# Mutations at an antibody interface with an archaeal ASCH domain protein

The target is the ASCH domain-containing protein from Candidatus Pacearchaeota archaeon: MSESILRFAKGYKESIERGEKKITIRKGIVKDIFPYSLQRTNLGFLLKIKSVLYTTFGRVPISDYKDDGFKTHIELMQKMGEFYTDVVLEDMCTVIRFEKGG

The starting binder is an antibody Fv, with VH and VL each numbered sequentially as shown: VH: QVQLVQSGSELKKPGASVKVSCKASGYTRTGYKINWVRQAPGQGLEWMGWIWNSVGFTTYAQGFTGRFVFSLDTSVSTAYLQISSLKAEDTAVYYCARLNILRDDEGEPVRYMDVWGQGTTVTVSS VL: DIQMTQSPSTLSASVGDRVTITCRASQSIDSLVAWYQQKPGKAPKLLIYKASTLQSGVPSRFSGSGSGTEFTLTISSLQPDDFATYYCQQTKKNKGTFGQGTKLEIK

In silico complex, binder last:
């Protein structure tokens, strides 16, 4: 189990618990989260990691951002702009698929 | 070291236009939001809105949706505020400021303006 | 929109005094307030974000507190460099509303 904590805004807690939110997209290369591992969160539960993809924001697969609730890369970038001081389509990102563990 | 350097003071007549520049230096990225803030003589700070040109978004505060246009030229790391059909009440100092965002211990985005330009005085006088 | 109201509008004080400036939001903004200092002819300078977190390089005599709708900025022992105008700003929404300012003047 990783000692790092994957942090989510509190408004995501229920949607993660219900299995509706199953992807998070993080700027940069998140190196300490591995497929098929258990991941600690700030929400009071663990996540089972399903997959980890390194790409750029502009190359996030259509299925991934649509599964995360975005209709377009533009909508994805609007959300990323809420969390990052400086973000462009060419930035590397990590697409993490998960489900609630335990 | 990030700095925002604004263009010099402008003296204009009513009805003219002005374009204030805000150049980022000390780093080459332009994927951040630039806020524009107005301060009329003897008055407080008034948020005008922001531009985030990496995906073509601007947001204007109420009262700034007409004659005020934000733009960005990423090739020279410069944001612009253009004011058309200038009026005497547009006389003010105009600041640009970078929006900084970090995620707190509860995962919430925390926003603040950490880097400010020096201000550009626009004077509109007949 | 969230309105931010500061009090007092003007405060007269002497070097060495403890001063407190209050900012009230029209609705809860949790702890998402920033405080800025502005001297005549200069750009604002960030002092505090998230109600109580001191920006790097800001003297420890500055502190902030509050949550919900009421926030305070405190200067524990006023120095000559602290006479300025102070602004709060709500930062909960993807907009940035400022309070009207508090001018801190030498007595």
């Amino acid at each position: 189990m990783s000692e790092s904590i994957l942090r989510f805004a509190k408004g995501y807690k229920e949607s993660i618990e219900r299995g509706e939110k199953k992807i998070t997209i993080r700027k940069g290369i998140v190196k300490d989260i591995f497929p098929y591992s258990l991941q600690r969160t700030n929400l009071g539960f663990l996540l089972k990691i399903k997959s980890v993809l390194y790409t750029t924001f502009g190359r996030v697969p259509i299925s991934d951002y649509k599964d995360d609730g975005f209709k377009t890369h533009i909508e994805l970038m609007q959300k990323m702009g809420e969390f990052y001081t400086d973000v462009v389509l060419e930035d590397m990102c990590t697409v993490i698929r998960f489900e609630k563990g335990g | 070291q990030v700095q925002l350097v604004q263009s010099g003071s402008e003296l204009k007549k009513p009805g003219a236009s002005v374009k204030v520049s805000c150049k980022a230096s000390g780093y080459t990225r332009t994927g951040y939001k630039i806020n524009w803030v107005r301060q009329a003589p003897g008055q407080g700070l008034e948020w005008m809105g922001w531009i985030w040109n990496s995906v073509g978004f601007t947001t204007y505060a109420q009262g700034f949706t007409g004659r005020f246009v934000f733009s960005l030229d990423t090739s020279v790391s410069t944001a612009y505020l253009q004011i058309s059909s200038l009026k005497a009440e547009d006389t003010a100092v105009y600041y640009c400021a970078r929006l900084n965002i970090l995620r707190d211990d509860e995962g919430e985005p925390v926003r603040y303006m950490d880097v400010w330009g020096q201000g550009t005085t626009v004077t509109v006088s007949s | 929109d969230i309105q931010m109201t500061q009090s007092p509008s003007t405060l007269s004080a002497s070097v060495g005094d403890r001063v407190t400036i209050t900012c009230r939001a029209s609705q809860s903004i949790d702890s998402l307030v920033a405080w800025y200092q502005q001297k005549p002819g200069k750009a604002p300078k960030l002092l505090i974000y998230k109600a109580s977190t001191l920006q790097s390089g800001v003297p420890s005599r500055f502190s902030g507190s509050g949550s919900g709708t009421e926030f305070t900025l405190t200067i524990s022992s006023l120095q000559p460099d602290d006479f300025a105008t102070y602004y709060c700003q709500q930062t909960k929404k993807n907009k940035g509303t400022f309070g009207q300012g508090t001018k801190l003047e030498i007595k």

Nothing here was measured in a laboratory: the structures are modelled, and each effect is called from how a structure prediction model scored the interface.

1. I hope you don't mind my asking, but does VH Arg103Ile + VH Glu108Asn + VL Lys92Asp reduce how well the starting binder holds onto the target? No, the predicted hold is about the same, and the starting binder stays the running best. The Arg103 side chain hydrogen-bonds to the backbone of target Arg7 and lies against target Phe83, but it also sits near target Arg26; Ile103 keeps only Phe83. Glu108 rests on target Ala9 and hydrogen-bonds to the backbone of Lys10, while Asn108 only grazes both. VL residue 92 has no steady contact in either version. Perhaps relief from the like charge at Arg26 offsets the lost hydrogen bonds.

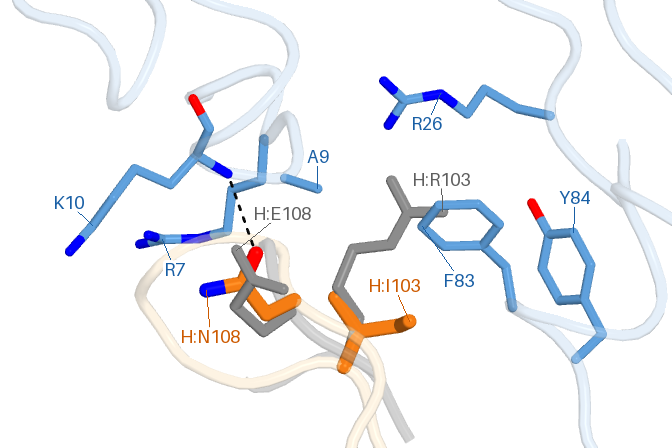
VH Arg103Ile and Glu108Asn near target Arg7, Ala9, Lys10, Arg26, Phe83 and Tyr84, with the old side chains gray, the new ones orange and the target's residues blue. Only one of the repeated predictions is pictured each time, with dashes for its possible hydrogen bonds; a bond that most other predictions lack is treated as absent in the text.

2. What does VH Ile101Leu + VH Arg103Glu + VH Arg111Ile do to the strength of the complex? It is predicted to weaken it greatly, so the running best is unchanged. Ile101 lies against target Glu82, Phe83, Tyr84 and Thr85, and its backbone hydrogen-bonds to Thr85. The Arg103 and Arg111 side chains hydrogen-bond to the backbones of target Arg7 and Glu82. The mutant can't be placed reliably, so its new contacts are unknown. One plausible factor is that Ile111 has no polar group to replace arginine's hydrogen bond, but the three mutations are not separated.

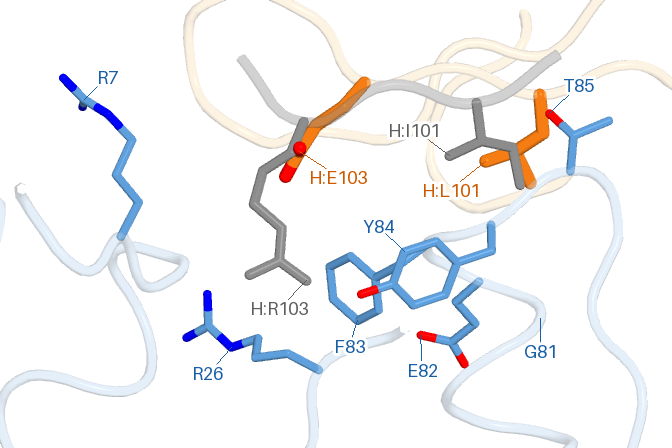
VH Ile101Leu and Arg103Glu near target Arg7, Arg26, Gly81, Glu82, Phe83, Tyr84 and Thr85.

3. Should I prioritize VH Gly31Ser + VH Asn100Asp + VH Pro109Tyr when choosing which binders to make? No, deprioritize it; binding is predicted to fall sharply, and the running best stays. The backbone of Gly31 hydrogen-bonds to target Asp86 and to the backbone of Val87. Asn100 hydrogen-bonds to target Thr85, and Pro109 sits against target Phe83. No trustworthy placement emerges for the mutant. Glycine has no side chain, so the added bulk of serine may disturb that close backbone contact, though any of the three could be responsible.

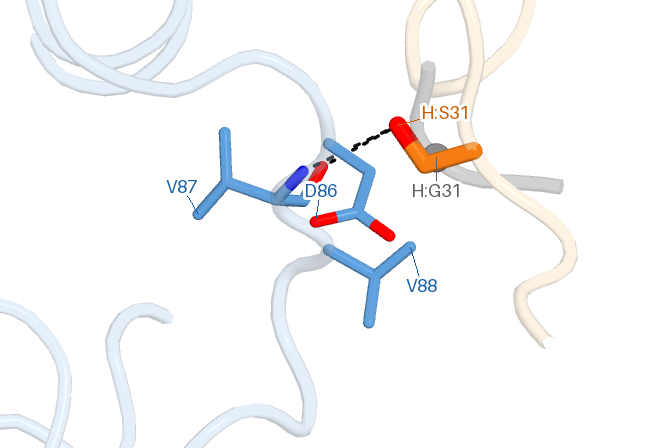
VH Gly31Ser near target Asp86, Val87 and Val88.

4. Please excuse the basic question, but what does VH Tyr32His + VH Val55Met + VH Gly107Ile do to affinity for the target? It is predicted to reduce it, and the running best is kept. His32 grazes target Thr85 and Asp86 just as Tyr32 does, and Met55 still covers target Met77. Gly107 lightly touches target Arg7, Phe8, Ala9, Asn42 and Phe83; Ile107 reaches only Phe8 and Ala9. Nearby, Arg103 loses its hydrogen bond to Arg7, and Glu108 loses its contacts with Ala9 and Lys10. Lys33 gains hydrogen bonds to the backbones of Tyr84 and Thr85. Bulk at 107 may be crowding the loop.

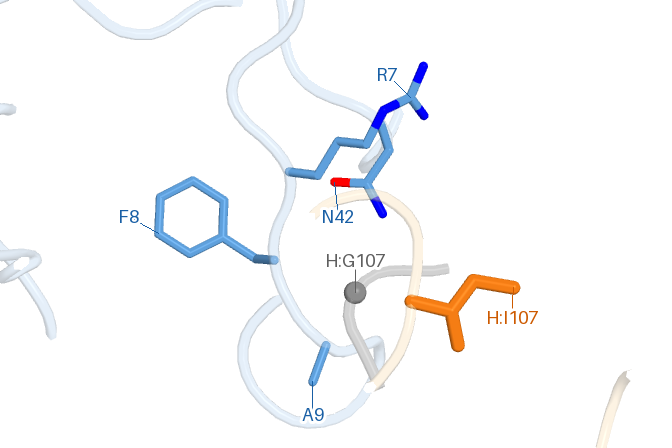
VH Gly107Ile near target Arg7, Phe8, Ala9 and Asn42.

5. Might I ask whether VH Arg29Trp + VH Tyr32Phe + VH Pro109Ile reduces how well the binder holds onto the target? Yes, the predicted hold is greatly reduced, and the running best remains the starting binder. Arg29 forms salt bridges with target Asp86 and Asp91, despite having the like-charged Lys27 nearby. Tyr32 only brushes Thr85 and Asp86, and Pro109 rests on Phe83. The mutant's own position is too uncertain to read. Tryptophan carries no charge to pair with the two aspartates, which may account for part of the loss.

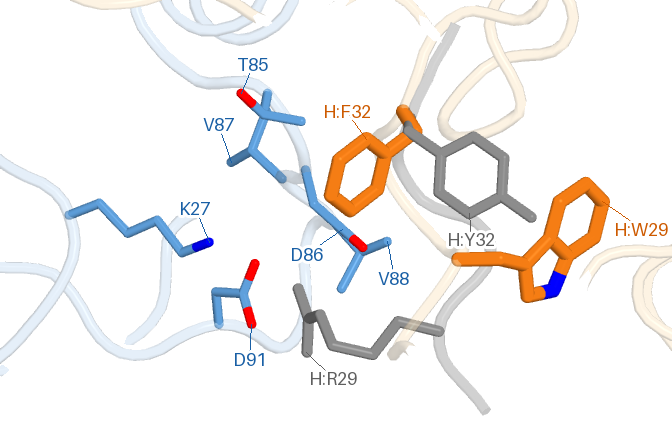
VH Arg29Trp and Tyr32Phe, with the mutant laid onto the earlier design's pose, near target Lys27, Thr85, Asp86, Val87, Val88 and Asp91.

6. What does VH Trp52Met + VH Arg103Ile + VL Asn94Glu do to the strength of the complex? It is predicted to strengthen it, and this mutant becomes the running best, carrying all three mutations forward. Met52 keeps Trp52's contacts with target Met77 and Gly81 but gives up Val87. Ile103 keeps Phe83 and drops the hydrogen bond to Arg7. VL Glu94 newly leans on target Glu82, a like-charged neighbor, and VH Val55 now also reaches target Ile74. Flexible, greasy methionine may suit this surface better than bulky tryptophan, but the contacts don't settle which mutation helps.

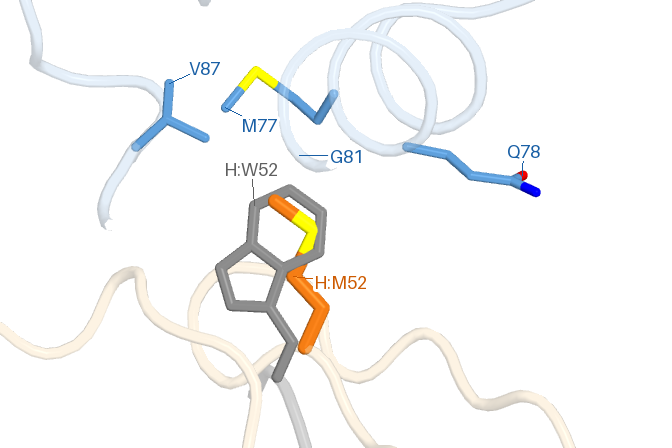
VH Trp52Met near target Met77, Gln78, Gly81 and Val87.

7. Should I prioritize VH Val55Ile + VL Leu32Phe + VL Lys92Asp when choosing which binders to make? Yes, prioritize it; binding is predicted to rise, and the mutant becomes the running best with all three mutations. Ile55 touches the same target residues as Val55, Ile74 and Met77. Neither VL position has a steady target contact before or after. The slightly larger isoleucine may cover the greasy patch better, but the list of contacts does not itself explain the gain.

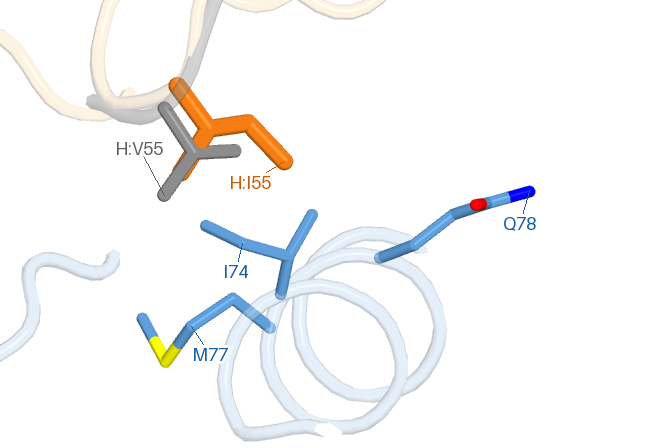
VH Val55Ile near target Ile74, Met77 and Gln78.

8. Forgive a simple question, but what does VH Ser54Thr + VH Asp105Glu + VH Glu108Ile do to affinity for the target? It is predicted to reduce it greatly, so the running best stands. Thr54 keeps Ser54's hydrogen bond to the backbone of target Val87 and its contact with Val88. Residue 105 still hydrogen-bonds to target Arg7 through its own backbone. Ile108, however, loses the hydrogen bond to Lys10 and merely skims Ala9, and the backbone hydrogen bond from Glu106 to target Asn42 disappears. Pro109 gains contact with Glu82. Isoleucine's inability to hydrogen-bond through its side chain may contribute, but the size of the drop is not explained.

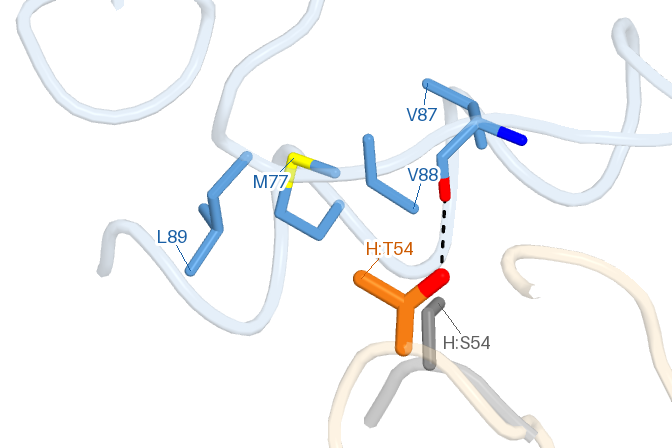
VH Ser54Thr near target Met77, Val87, Val88 and Leu89.

9. If I may ask, does VH Tyr27Arg + VH Ile103Asn + VH Gly107Leu reduce how well the binder holds onto the target? Yes, the hold is predicted to be reduced, and the running best does not change. Tyr27 hydrogen-bonds to target Asp86, whereas Arg27 finds no steady partner. Asn103 swaps Ile103's contact with Phe83 for a hydrogen bond to that residue's backbone. Leu107 lightly touches Phe8, Ala9 and Asn42. Elsewhere, Met52 loses Gly81, Glu106 loses its hydrogen bond to Asn42, and Glu108 loses Ala9. As with isoleucine before, a larger side chain at 107 may disturb its neighbors.

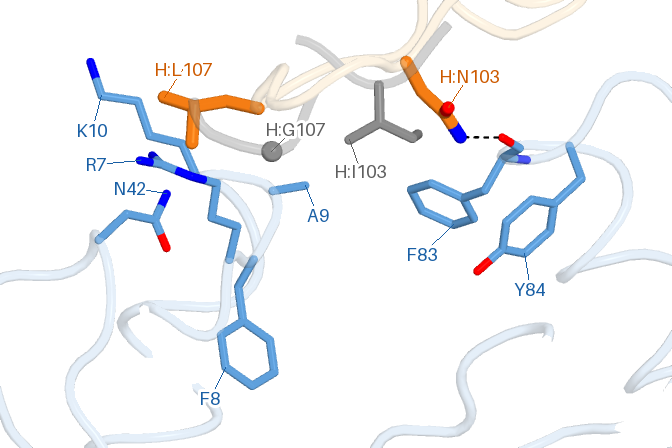
VH Gly107Leu and Ile103Asn near target Arg7, Phe8, Ala9, Lys10, Asn42, Phe83 and Tyr84.

10. What does VH Ser54Ala + VH Leu99Ile + VL Lys93Asn do to the strength of the complex? Nothing notable is predicted, and the running best is retained. Ala54 still meets target Val88 but cannot make serine's hydrogen bond to the backbone of Val87. Residue 99 brushes Thr85 in both forms, and VL residue 93 has no steady contact in either. Lys33 also loses its packing against Gly81. The serine hydrogen bond may therefore be worth little here, unless another mutation compensates.

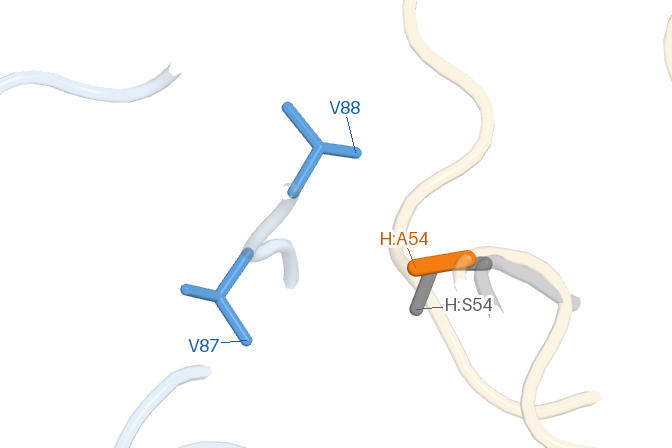
VH Ser54Ala near target Val87 and Val88.

11. Should I prioritize VH Phe57Leu + VH Asn100Ser + VH Ile101Ser when choosing which binders to make? No, deprioritize it; binding is predicted to fall sharply, leaving the running best in place. Leu57 still covers target Gln78. Ser100 loses the hydrogen bond to Thr85. Ser101 keeps Tyr84 and the backbone hydrogen bond to Thr85, and gains one to the backbone of Glu82, but no longer covers Phe83. Lys33 and Met52 lose their contacts with Gly81, while Arg98 gains Thr85 and Ile103 gains Tyr84. Small, polar serine probably replaces isoleucine's greasy surface poorly, though the effect is shared among three mutations.

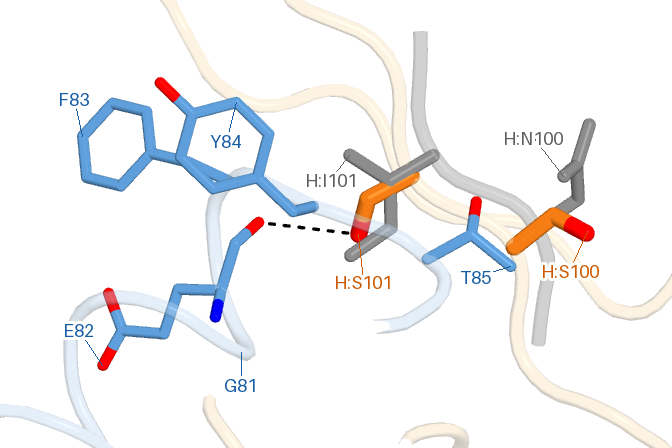
VH Ile101Ser and Asn100Ser near target Gly81, Glu82, Phe83, Tyr84 and Thr85.

12. Pardon the elementary question, but what does VH Thr30Leu + VH Phe57Tyr + VL Asp30Asn do to affinity for the target? It is predicted to reduce it, and the running best holds its place. Thr30 brushes target Asp86 and Val88; Leu30 has no steady contact. Tyr57 stays against Gln78, as Phe57 does, and VL residue 30 touches nothing steadily in either form. Tyr32 gains Thr85, but Arg111 loses its hydrogen bond to the backbone of Glu82. That lost bond may matter, though no single mutation can be blamed.

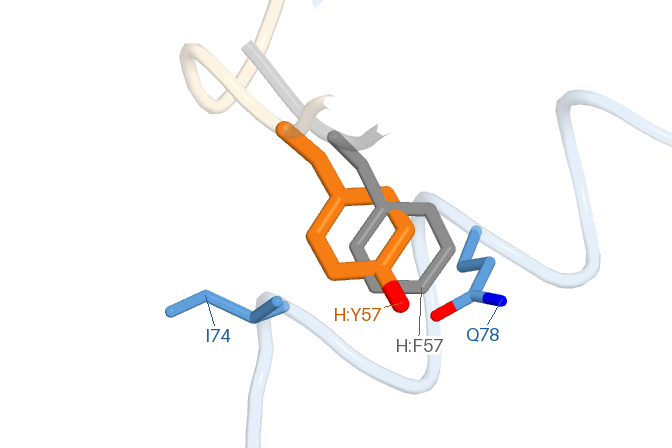
VH Phe57Tyr near target Ile74 and Gln78.

13. Would you mind telling me whether VH Phe57Val + VH Glu108Asn + VL Lys93Asn reduces how well the binder holds onto the target? No, the hold is predicted to become firmer, and this mutant is the new running best, with all three mutations carried forward. Val57 still covers target Gln78. Asn108 keeps the hydrogen bond to the backbone of Lys10 but gives up Ala9. VL Asn93 has no steady contact, yet neighboring VL Asp92 now forms a salt bridge with target Lys10. That pairing of opposite charges may help, but the gain belongs to the combination.

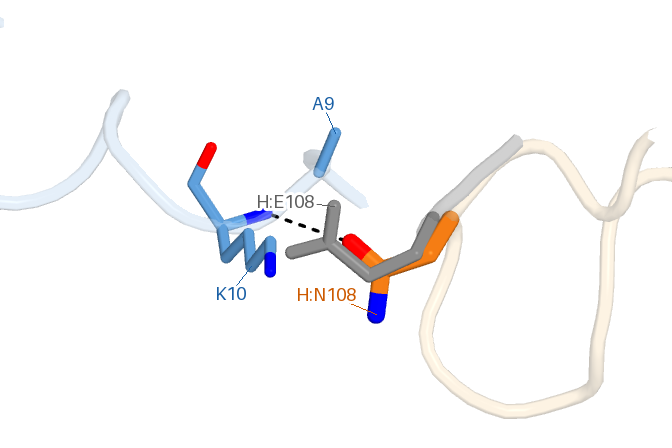
VH Glu108Asn near target Ala9 and Lys10.

14. What does VH Leu99Phe + VH Ile101Trp + VH Asn108Trp do to the strength of the complex? It is predicted to weaken it greatly, so the running best is unchanged. The whole binder shifts on the target. Phe99 gains Thr85, but Trp101 trades Phe83, Tyr84 and Thr85 for Asp86. Trp108 covers Arg7, Phe8 and Phe83 and loses the hydrogen bond to Lys10. Gly31 and Ser54 lose hydrogen bonds to Asp86 and Val87; Ile55 swaps Ile74 for Gln78; Lys33 turns to Tyr84 and Thr85. Three large aromatic rings are probably too bulky for the original fit.

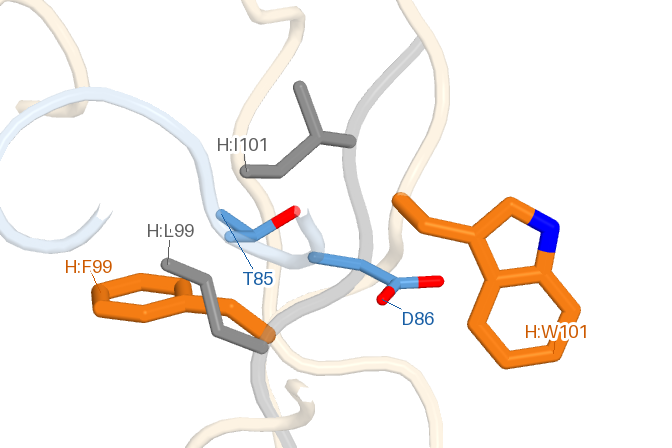
VH Ile101Trp and Leu99Phe near target Thr85 and Asp86, with the old binder laid onto the new pose.

15. Should I prioritize VH Ile55Leu + VH Val57Leu + VL Asp92Gly when choosing which binders to make? No, deprioritize it; binding is predicted to fall sharply, and the running best survives. Leu55 keeps Met77 but exchanges Ile74 for Leu89, while Leu57 stays on Gln78. VL Gly92 has no charge with which to hold target Lys10, and the salt bridge from VL Asp30 to Lys10 goes too. Asn108 and Arg111 also lose their hydrogen bonds to Lys10 and Glu82. Losing the acidic grip on Lys10 may be part of the cause.

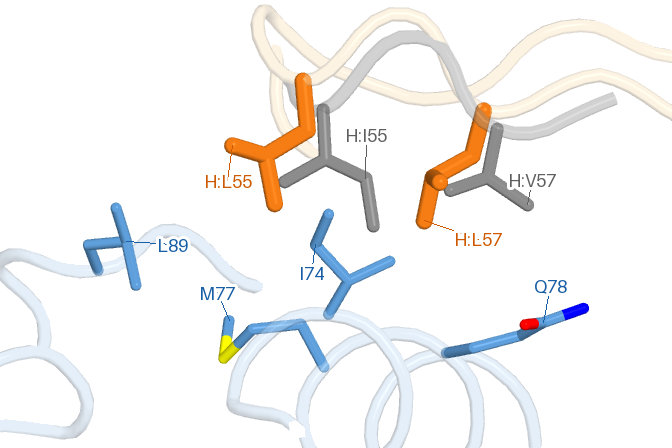
VH Ile55Leu and Val57Leu near target Ile74, Met77, Gln78 and Leu89.

16. This may be a basic question, but what does VH Gly31Pro + VH Val57Phe + VH Leu99Pro do to affinity for the target? It is predicted to reduce it greatly, and the running best stays. Gly31 supplies backbone hydrogen bonds to target Asp86 and Val87, Val57 covers Gln78, and Leu99 brushes Thr85. The mutant's placement is too uncertain to show what replaces them. Proline stiffens a backbone, so either proline may upset its loop; Phe57 also served in earlier running bests, making it a less likely sole cause.

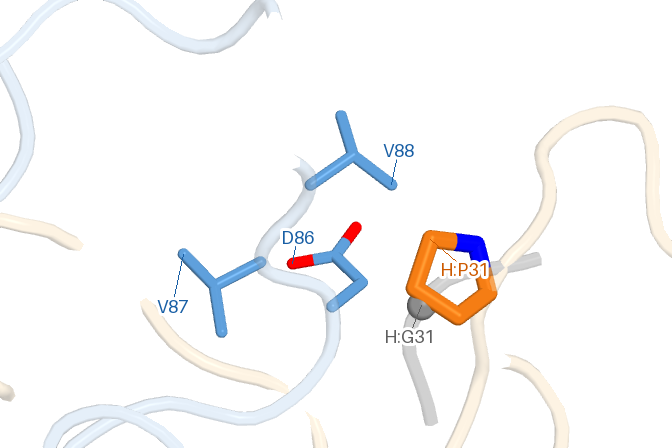
VH Gly31Pro near target Asp86, Val87 and Val88.

17. May I ask whether VH Gly31Asn + VH Lys33Arg + VH Ser54Asn reduces how well the binder holds onto the target? Yes, the predicted hold is greatly reduced, and the running best is kept. Asn31 touches target Asp86 and Val88 but loses both of glycine's backbone hydrogen bonds. Arg33 keeps the hydrogen bond to the backbone of Gly81 without lysine's packing there. Asn54 keeps its hydrogen bond to Val87 but leaves Val88, and Tyr32 gains Thr85. A side chain at 31 may hold the backbone away from the target, although the other mutations could contribute.

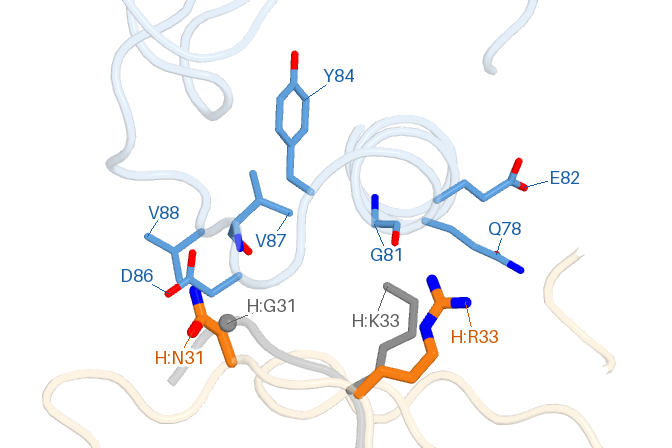
VH Gly31Asn and Lys33Arg near target Gln78, Gly81, Glu82, Tyr84, Asp86, Val87 and Val88.

18. What does VH Asp105Ile + VH Arg111Ser + VL Asp92Ser do to the strength of the complex? It is predicted to weaken it greatly, and the running best is not replaced. Ile105 keeps the hydrogen bond to target Arg7, which comes from the binder's backbone. Ser111 loses arginine's hydrogen bond to the backbone of Glu82, and VL Ser92 loses the salt bridge with Lys10. Ile55 also drops Ile74. Serine is much shorter than arginine and may simply not reach Glu82, but the mutations are not tested apart.

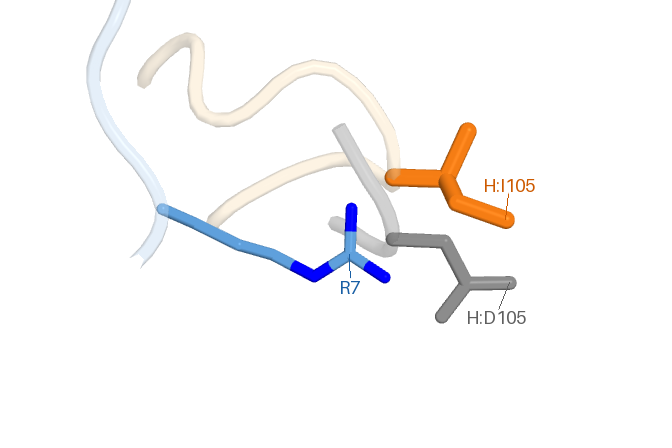
VH Asp105Ile near target Arg7.

The overall best is the mutant from the thirteenth question, predicted to bind far better than the starting binder. It carries VH Trp52Met + Val55Ile + Phe57Val + Arg103Ile + Glu108Asn and VL Leu32Phe + Lys92Asp + Lys93Asn + Asn94Glu: VH: QVQLVQSGSELKKPGASVKVSCKASGYTRTGYKINWVRQAPGQGLEWMGWIMNSIGVTTYAQGFTGRFVFSLDTSVSTAYLQISSLKAEDTAVYYCARLNILIDDEGNPVRYMDVWGQGTTVTVSS VL: DIQMTQSPSTLSASVGDRVTITCRASQSIDSFVAWYQQKPGKAPKLLIYKASTLQSGVPSRFSGSGSGTEFTLTISSLQPDDFATYYCQQTDNEKGTFGQGTKLEIK

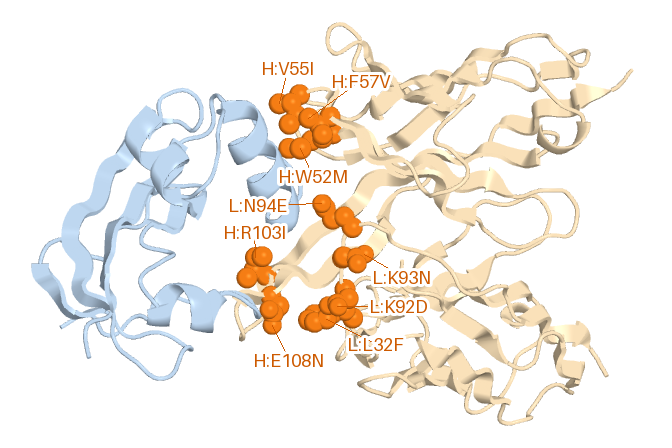
The whole final complex, with the target pale blue, the binder pale orange and the side chains that differ from the start shown as orange spheres.

What does this target want from a binder? The predictions favor a VH-led interface. Gly31 should stay glycine, since serine, proline and asparagine all appear in sharply weakened mutants. Arg29 suits the acidic pair Asp86 and Asp91, and Arg111 suits the backbone of Glu82. Ile101 fits the Phe83 to Thr85 stretch; leucine, serine and tryptophan there all accompany large losses.

Medium-sized greasy side chains suit the helix around Ile74, Met77 and Gln78: methionine at 52, isoleucine at 55, valine at 57. At 103, isoleucine against Phe83 does well. Position 108 favors asparagine or glutamate, which can hydrogen-bond to the backbone of Lys10, over isoleucine or tryptophan. On VL, acidic residues at 30 and 92 can pair with Lys10.

The predictions advise against bulk at Gly107, replacing Pro109, and removing the charge at VL 92. These cautions remain tentative, because every mutation was tried alongside others.